This site asks a binder to cover a nonpolar patch ringed by lysines and glutamates, shielding hydrocarbon from water without stranding the neighbouring charges. It lies on helical and loop segments of a bacterial DUF2513 domain-containing protein, and the binder is a nanobody. Every structure and outcome here is a computed prediction, with no measurement of binding behind it.

Target sequence: MRIDLEYIAKILDVFLESEKAHVELPELEENGIALKGEPGFFDEKLVFHMQIAIDNELIGTKSGLARNIKEIGMHQSIDGMGSIISIPIRLTQKGHDFACALNNKEVLQKLKTEFKDAPFKVIFEGGQKLIEHFMKKKLDEILE

Starting nanobody: EVQLVESGGGLVQAGGSLRLSCVASGIDIEDYFNAWYRQPPGNERDWVATILGDETFYADSVKGRFTVSRDNAKNTLYLQMNSLEPEDTATYYCWDIDSYIWGQGTLVTVSS

Numbering runs sequentially along each chain rather than by an antibody scheme. At the start, the binder's Phe33 (CDR1), Trp95 and Ile97 (CDR3) gather around target Phe115. Three salt bridges join binder Arg45, Glu55 and Asp98 to target Glu114, Lys121 and Lys129, respectively. Each candidate is made from, and compared with, the parent sequence, meaning the best design so far.

## Candidate 1

Changing binder Tyr32 to Ile and Phe57 to Leu is predicted to be strongly deleterious. In the parent, Tyr32 in CDR1 has no lasting target contact, while Phe57 in CDR2 lies against target Pro119, Lys121 and Val122. The candidate cannot be placed reliably on the target. Losing the flat ring at 57 is a plausible cause, though the replacements are not separated.

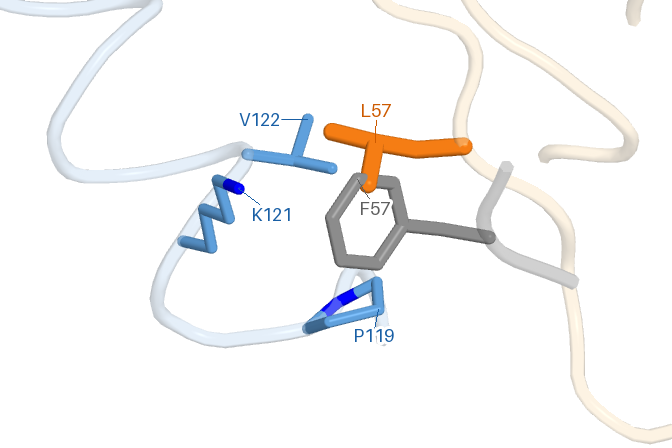
Phe57 to Leu beside target Pro119, Lys121 and Val122, with the old side chain gray, the new one orange and target residues blue. Each close-up shows one of several predicted models, with close polar atoms joined by dashes; a bond that most other predictions lack is treated as absent in the text.

## Candidate 2

With Phe57 to Leu and Asp98 to Gly, the binder underperforms badly in silico. No dependable pose emerges. Glycine removes the CDR3 carboxylate that pairs with target Lys129 and may loosen the loop, possibly compounding the loss of the ring at 57.

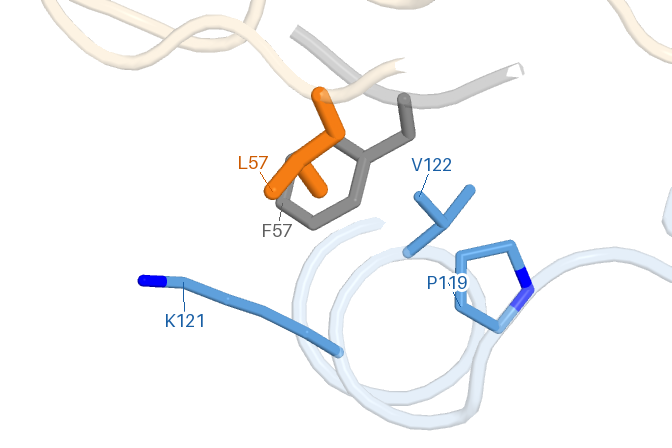
Phe57 to Leu near target Pro119, Lys121 and Val122.

## Candidate 3

Phe33 to Tyr together with Glu55 to Trp is predicted to be highly deleterious. The parent's Phe33 sits against target Phe115, Val122, Glu125 and Gly126, where an added hydroxyl may lack room. Tryptophan also cannot keep the CDR2 salt bridge to target Lys121. The new contacts are too uncertain to confirm either explanation.

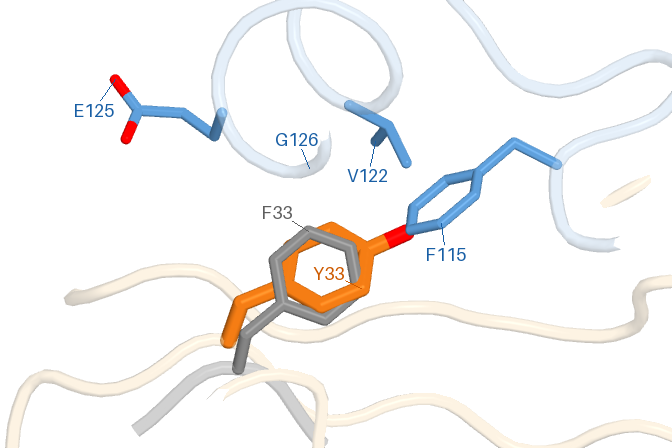
Phe33 to Tyr among target Phe115, Val122, Glu125 and Gly126.

## Candidate 4

The CDR2 pair Leu52 to Tyr and Glu55 to Trp underperforms by a wide margin in silico. Leu52 originally touches target Glu125, and Glu55 pairs with target Lys121. Two bulky aromatics may crowd this charged edge while giving up an ion pair, but the binding geometry is unresolved.

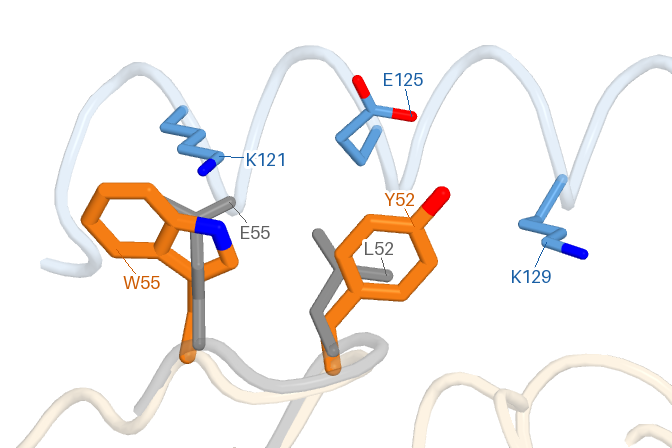
Leu52 to Tyr and Glu55 to Trp with target Lys121, Glu125 and Lys129.

## Candidate 5

Glu30 to Lys and Ile97 to Val are jointly predicted to be beneficial, and both enter the parent sequence. Position 30 in CDR1 makes no steady contact before or after. Ile97 reaches target Phe115, Gly126, Lys129 and Leu130, whereas the shorter valine keeps only Lys129. Meanwhile, binder Trp95 and Trp102 gain contact with target Glu114. The smaller side chain may let CDR3 settle differently, or the charge reversal may act at a distance.

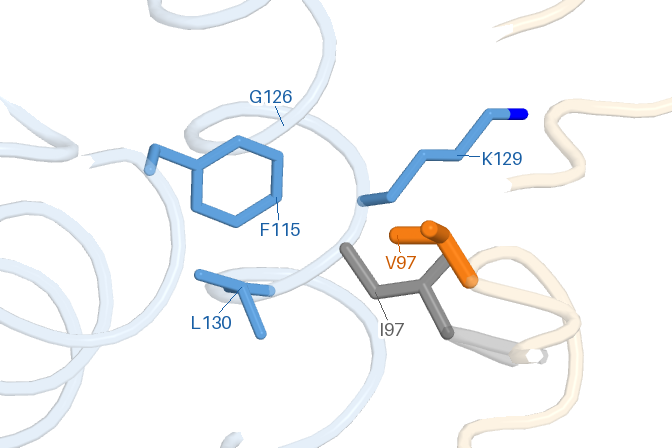
Ile97 to Val beside target Phe115, Gly126, Lys129 and Leu130.

## Candidate 6

For Asp98 to Glu with Tyr100 to Arg, both in CDR3, the predicted effect is strongly deleterious. The parent's Tyr100 rests on target Leu130 and His133, and Asp98 pairs with target Lys129. The candidate has no trustworthy pose, perhaps because arginine brings positive charge to a partly nonpolar surface flanked by lysines.

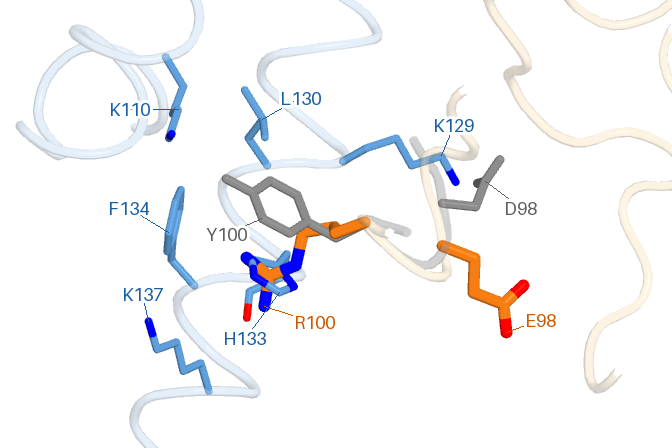
Tyr100 to Arg and Asp98 to Glu, overlaid on the parent's pose, with target Lys129, Leu130, His133 and Phe134.

## Candidate 7

Carrying Phe33 to Gly and Asp98 to Glu, this candidate greatly underperforms in silico. Its placement is uncertain. Glycine removes the whole ring that covers target Phe115 and Gly126, probably leaving a cavity, while glutamate preserves the charge facing target Lys129 but lengthens its reach.

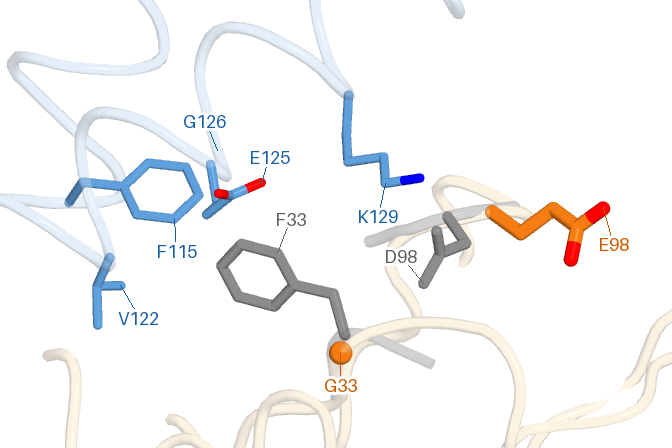
Phe33 to Gly and Asp98 to Glu, overlaid on the parent's pose, with target Phe115, Gly126 and Lys129.

## Candidate 8

Phe33 to Tyr plus Leu52 to Phe is predicted to be severely deleterious. Both parent residues touch target Glu125, and Leu52 now also meets target Lys121. Enlarging both side chains could overfill the space along this helix, although no reliable complex is available to show it.

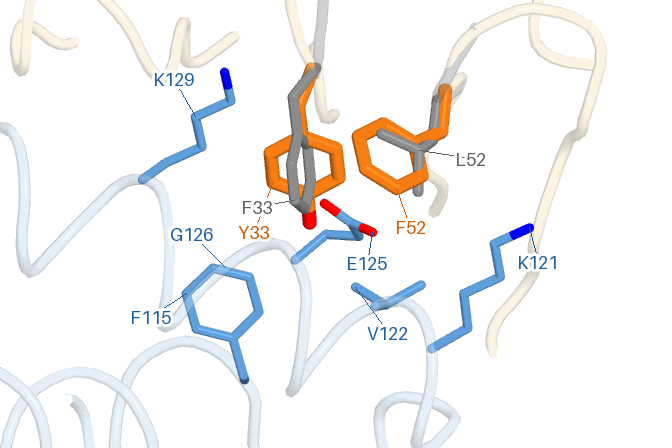
Phe33 to Tyr and Leu52 to Phe, overlaid on the parent's pose, with target Phe115, Lys121 and Glu125.

## Candidate 9

The combination of Tyr32 to His, Leu52 to Ile and Phe57 to His outperforms the parent sequence in silico and takes its place. His32 still has no steady contact, and Ile52 keeps target Glu125 but releases Lys121. His57 retains the contacts with target Pro119, Lys121 and Val122, suggesting that another flat ring can serve there. Elsewhere, binder Tyr100 gains target Phe134. These modest shifts do not reveal which replacement helps.

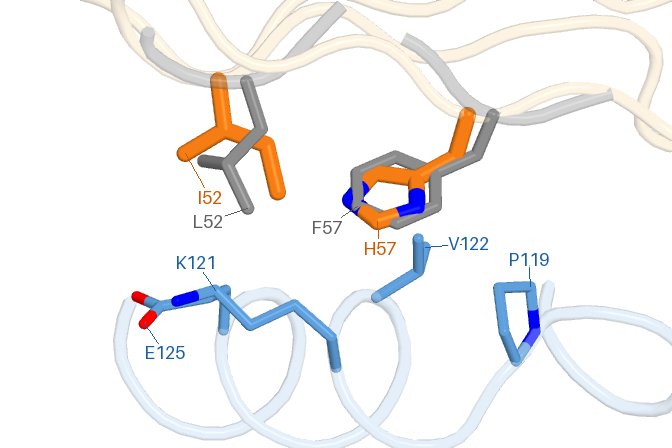
Phe57 to His and Leu52 to Ile with target Pro119, Lys121, Val122 and Glu125.

## Candidate 10

Together, Phe33 to Val, Glu55 to Leu and Asp98 to Val are predicted to be highly deleterious. The binder loses the acids that pair with target Lys121 and Lys129, along with a ring against target Phe115. No credible pose remains, suggesting that aliphatic surface cannot stand in for this mix of charge and shape.

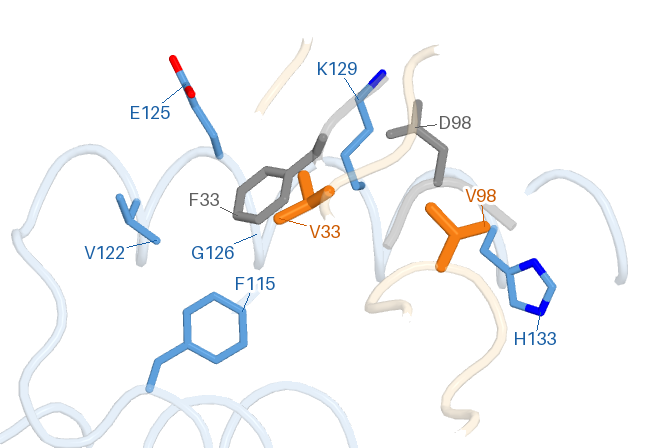
Phe33 to Val and Asp98 to Val near target Phe115, Glu125, Gly126 and Lys129.

## Candidate 11

After Phe33 to Val and Tyr100 to Leu, the design underperforms heavily in silico. Val33 touches target Glu125 and Lys129 but no longer Phe115 or Gly126. Leu100 keeps target Leu130, His133 and Phe134, yet loses the tyrosine's packing and hydrogen bond with target Lys110. Binder Trp95 leaves target Leu130, and binder Asp98 comes near the like-charged target Glu132. New contacts from binder Val97 to target Phe115, and from the binder's Asp31 backbone to target Lys129, apparently do not compensate.

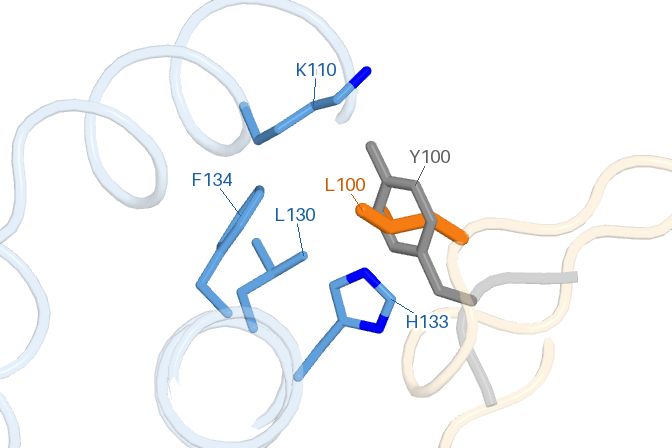
Tyr100 to Leu beside target Lys110, Leu130, His133 and Phe134.

## Candidate 12

Glu55 to Gly with Asp98 to Thr is predicted to be deleterious, though less so than the earlier setbacks. Gly55 has no stable contact and Thr98 only grazes target Lys129, so both lysine salt bridges disappear. Binder Val97 picks up target Phe115. The retained aromatic residues may be what limits the damage.

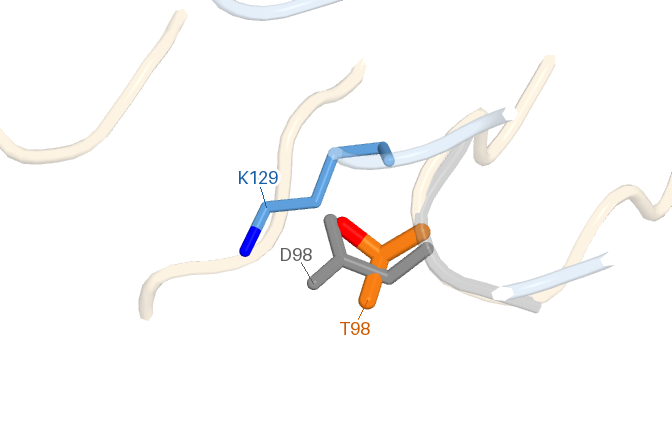
Asp98 to Thr next to target Lys129.

## Candidate 13

A CDR3 bearing Asp98 to Asn and Tyr100 to Trp underperforms sharply in silico. Neutral Asn98 still lies against target Lys129 but forms no salt bridge. Trp100 touches target Lys110 without the hydrogen bond and loses Phe134. Binder Trp95 and Trp102 also lose target Leu130 and Glu114, respectively, although Val97 gains target Phe115. Proximity alone seems a poor substitute for the polar pairings.

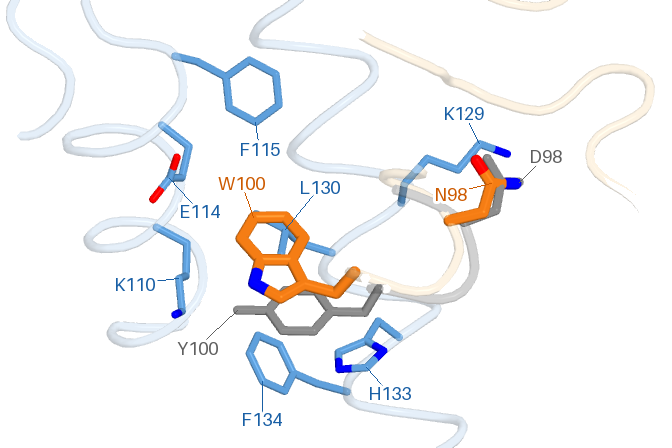
Tyr100 to Trp and Asp98 to Asn with target Lys110, Lys129, Leu130, His133 and Phe134.

## Candidate 14

The replacements Phe33 to Tyr, Trp95 to Phe and Tyr100 to Arg are predicted to be severely deleterious. The parent's Trp95 spans target Glu114, Phe115 and Leu130, a stretch that a smaller ring may not cover. With three contacting aromatics altered and no dependable pose, the cause cannot be narrowed further.

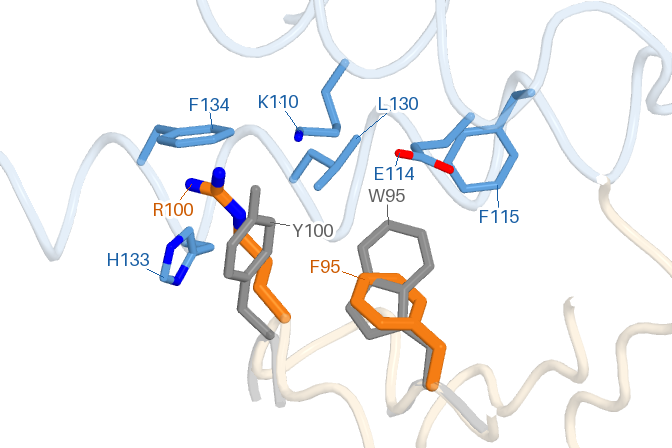
Tyr100 to Arg and Trp95 to Phe, overlaid on the parent's pose, with target Lys110, Glu114, Phe115 and Leu130.

## Candidate 15

Introducing Phe33 to Glu and His57 to Arg makes the binder greatly underperform in silico. Its contacts cannot be assigned. In the parent's geometry, Glu33 would bring a charge against target Phe115 and near acidic Glu125, while Arg57 would face target Lys121. Charge burial and repulsion are therefore plausible costs.

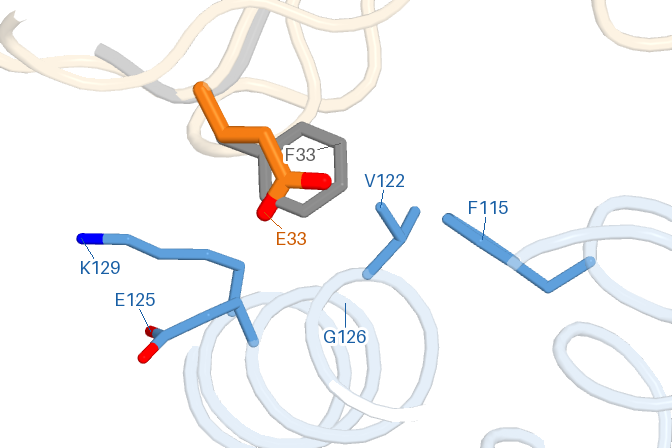
Phe33 to Glu, overlaid on the parent's pose, with target Phe115, Glu125, Gly126 and Lys129.

## Candidate 16

Phe33 to Leu, Asp98 to Glu and Tyr100 to Phe are predicted to be strongly deleterious as a set. Glu98 preserves the salt bridge to target Lys129 and adds a backbone hydrogen bond to target His133. However, Leu33 loses target Phe115 and Gly126, and Phe100, lacking a hydroxyl, loses target Lys110. The same losses appear in candidate 11, which points to positions 33 and 100 without distinguishing them.

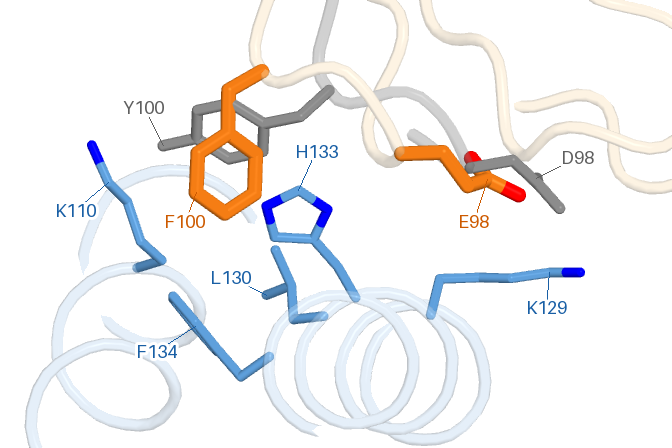
Tyr100 to Phe and Asp98 to Glu with target Lys110, Lys129, Leu130, His133 and Phe134.

## Candidate 17

With Thr50 to Phe and His57 to Phe in CDR2, the candidate outperforms the parent sequence in silico, and both replacements are kept. Thr50 touches only target Val122, whereas Phe50 also reaches Phe115, probably covering the nonpolar patch more fully. Phe57 keeps the histidine's partners. Binder Trp47 gains a hydrogen bond to the backbone of target Lys116, and binder Ile52 and Glu55 settle against target Val122 and Lys121, respectively. Binder Trp102 leaves target Glu114. The contacts suggest a role for Phe50, though it is not tested alone.

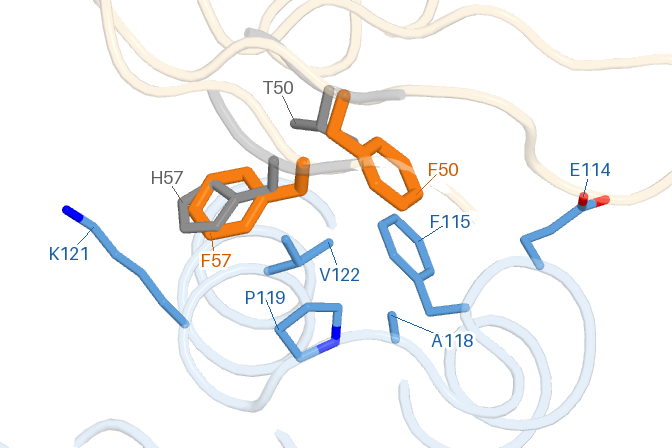
His57 to Phe and Thr50 to Phe with target Phe115, Pro119, Lys121 and Val122.

## The resulting design

Candidate 17 is the best overall and far outperforms the starting nanobody in silico, with a confidently predicted interface. It carries Glu30 to Lys, Tyr32 to His, Thr50 to Phe, Leu52 to Ile and Ile97 to Val, while position 57 has returned to phenylalanine.

Final sequence: EVQLVESGGGLVQAGGSLRLSCVASGIDIKDHFNAWYRQPPGNERDWVAFIIGDETFYADSVKGRFTVSRDNAKNTLYLQMNSLEPEDTATYYCWDVDSYIWGQGTLVTVSS

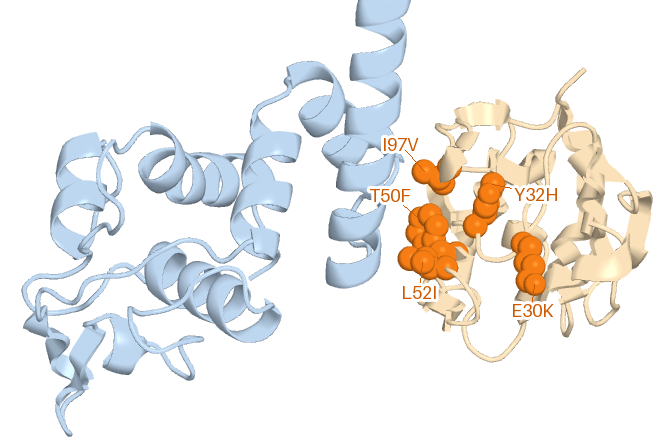
The whole final complex, with the target pale blue, the binder pale orange and side chains that differ from the start as orange spheres.

## What this target wants

The predictions favor aromatic cover for target Phe115, supplied by binder Phe33, Trp47, Phe50 and Trp95. They also favor a flat ring, Phe or His, at binder position 57 against target Pro119, Lys121 and Val122. Compact branched residues suit binder positions 52 and 97. Tyrosine is preferred at 100, over target Leu130 and His133, although its hydrogen bond to target Lys110 is absent from the final model.

Around the rim, the favored designs keep binder Glu55 and Asp98 opposite target Lys121 and Lys129. The binder's framework residues Tyr37 and Arg45, never varied, hold target Glu114 through a hydrogen bond to its backbone and a salt bridge.

The predictions disfavor removing those two acids, placing leucine or arginine at 57, and replacing Phe33 or Tyr100, even with close chemical relatives. Because every replacement is tested alongside others, these preferences are inferences from recurring patterns.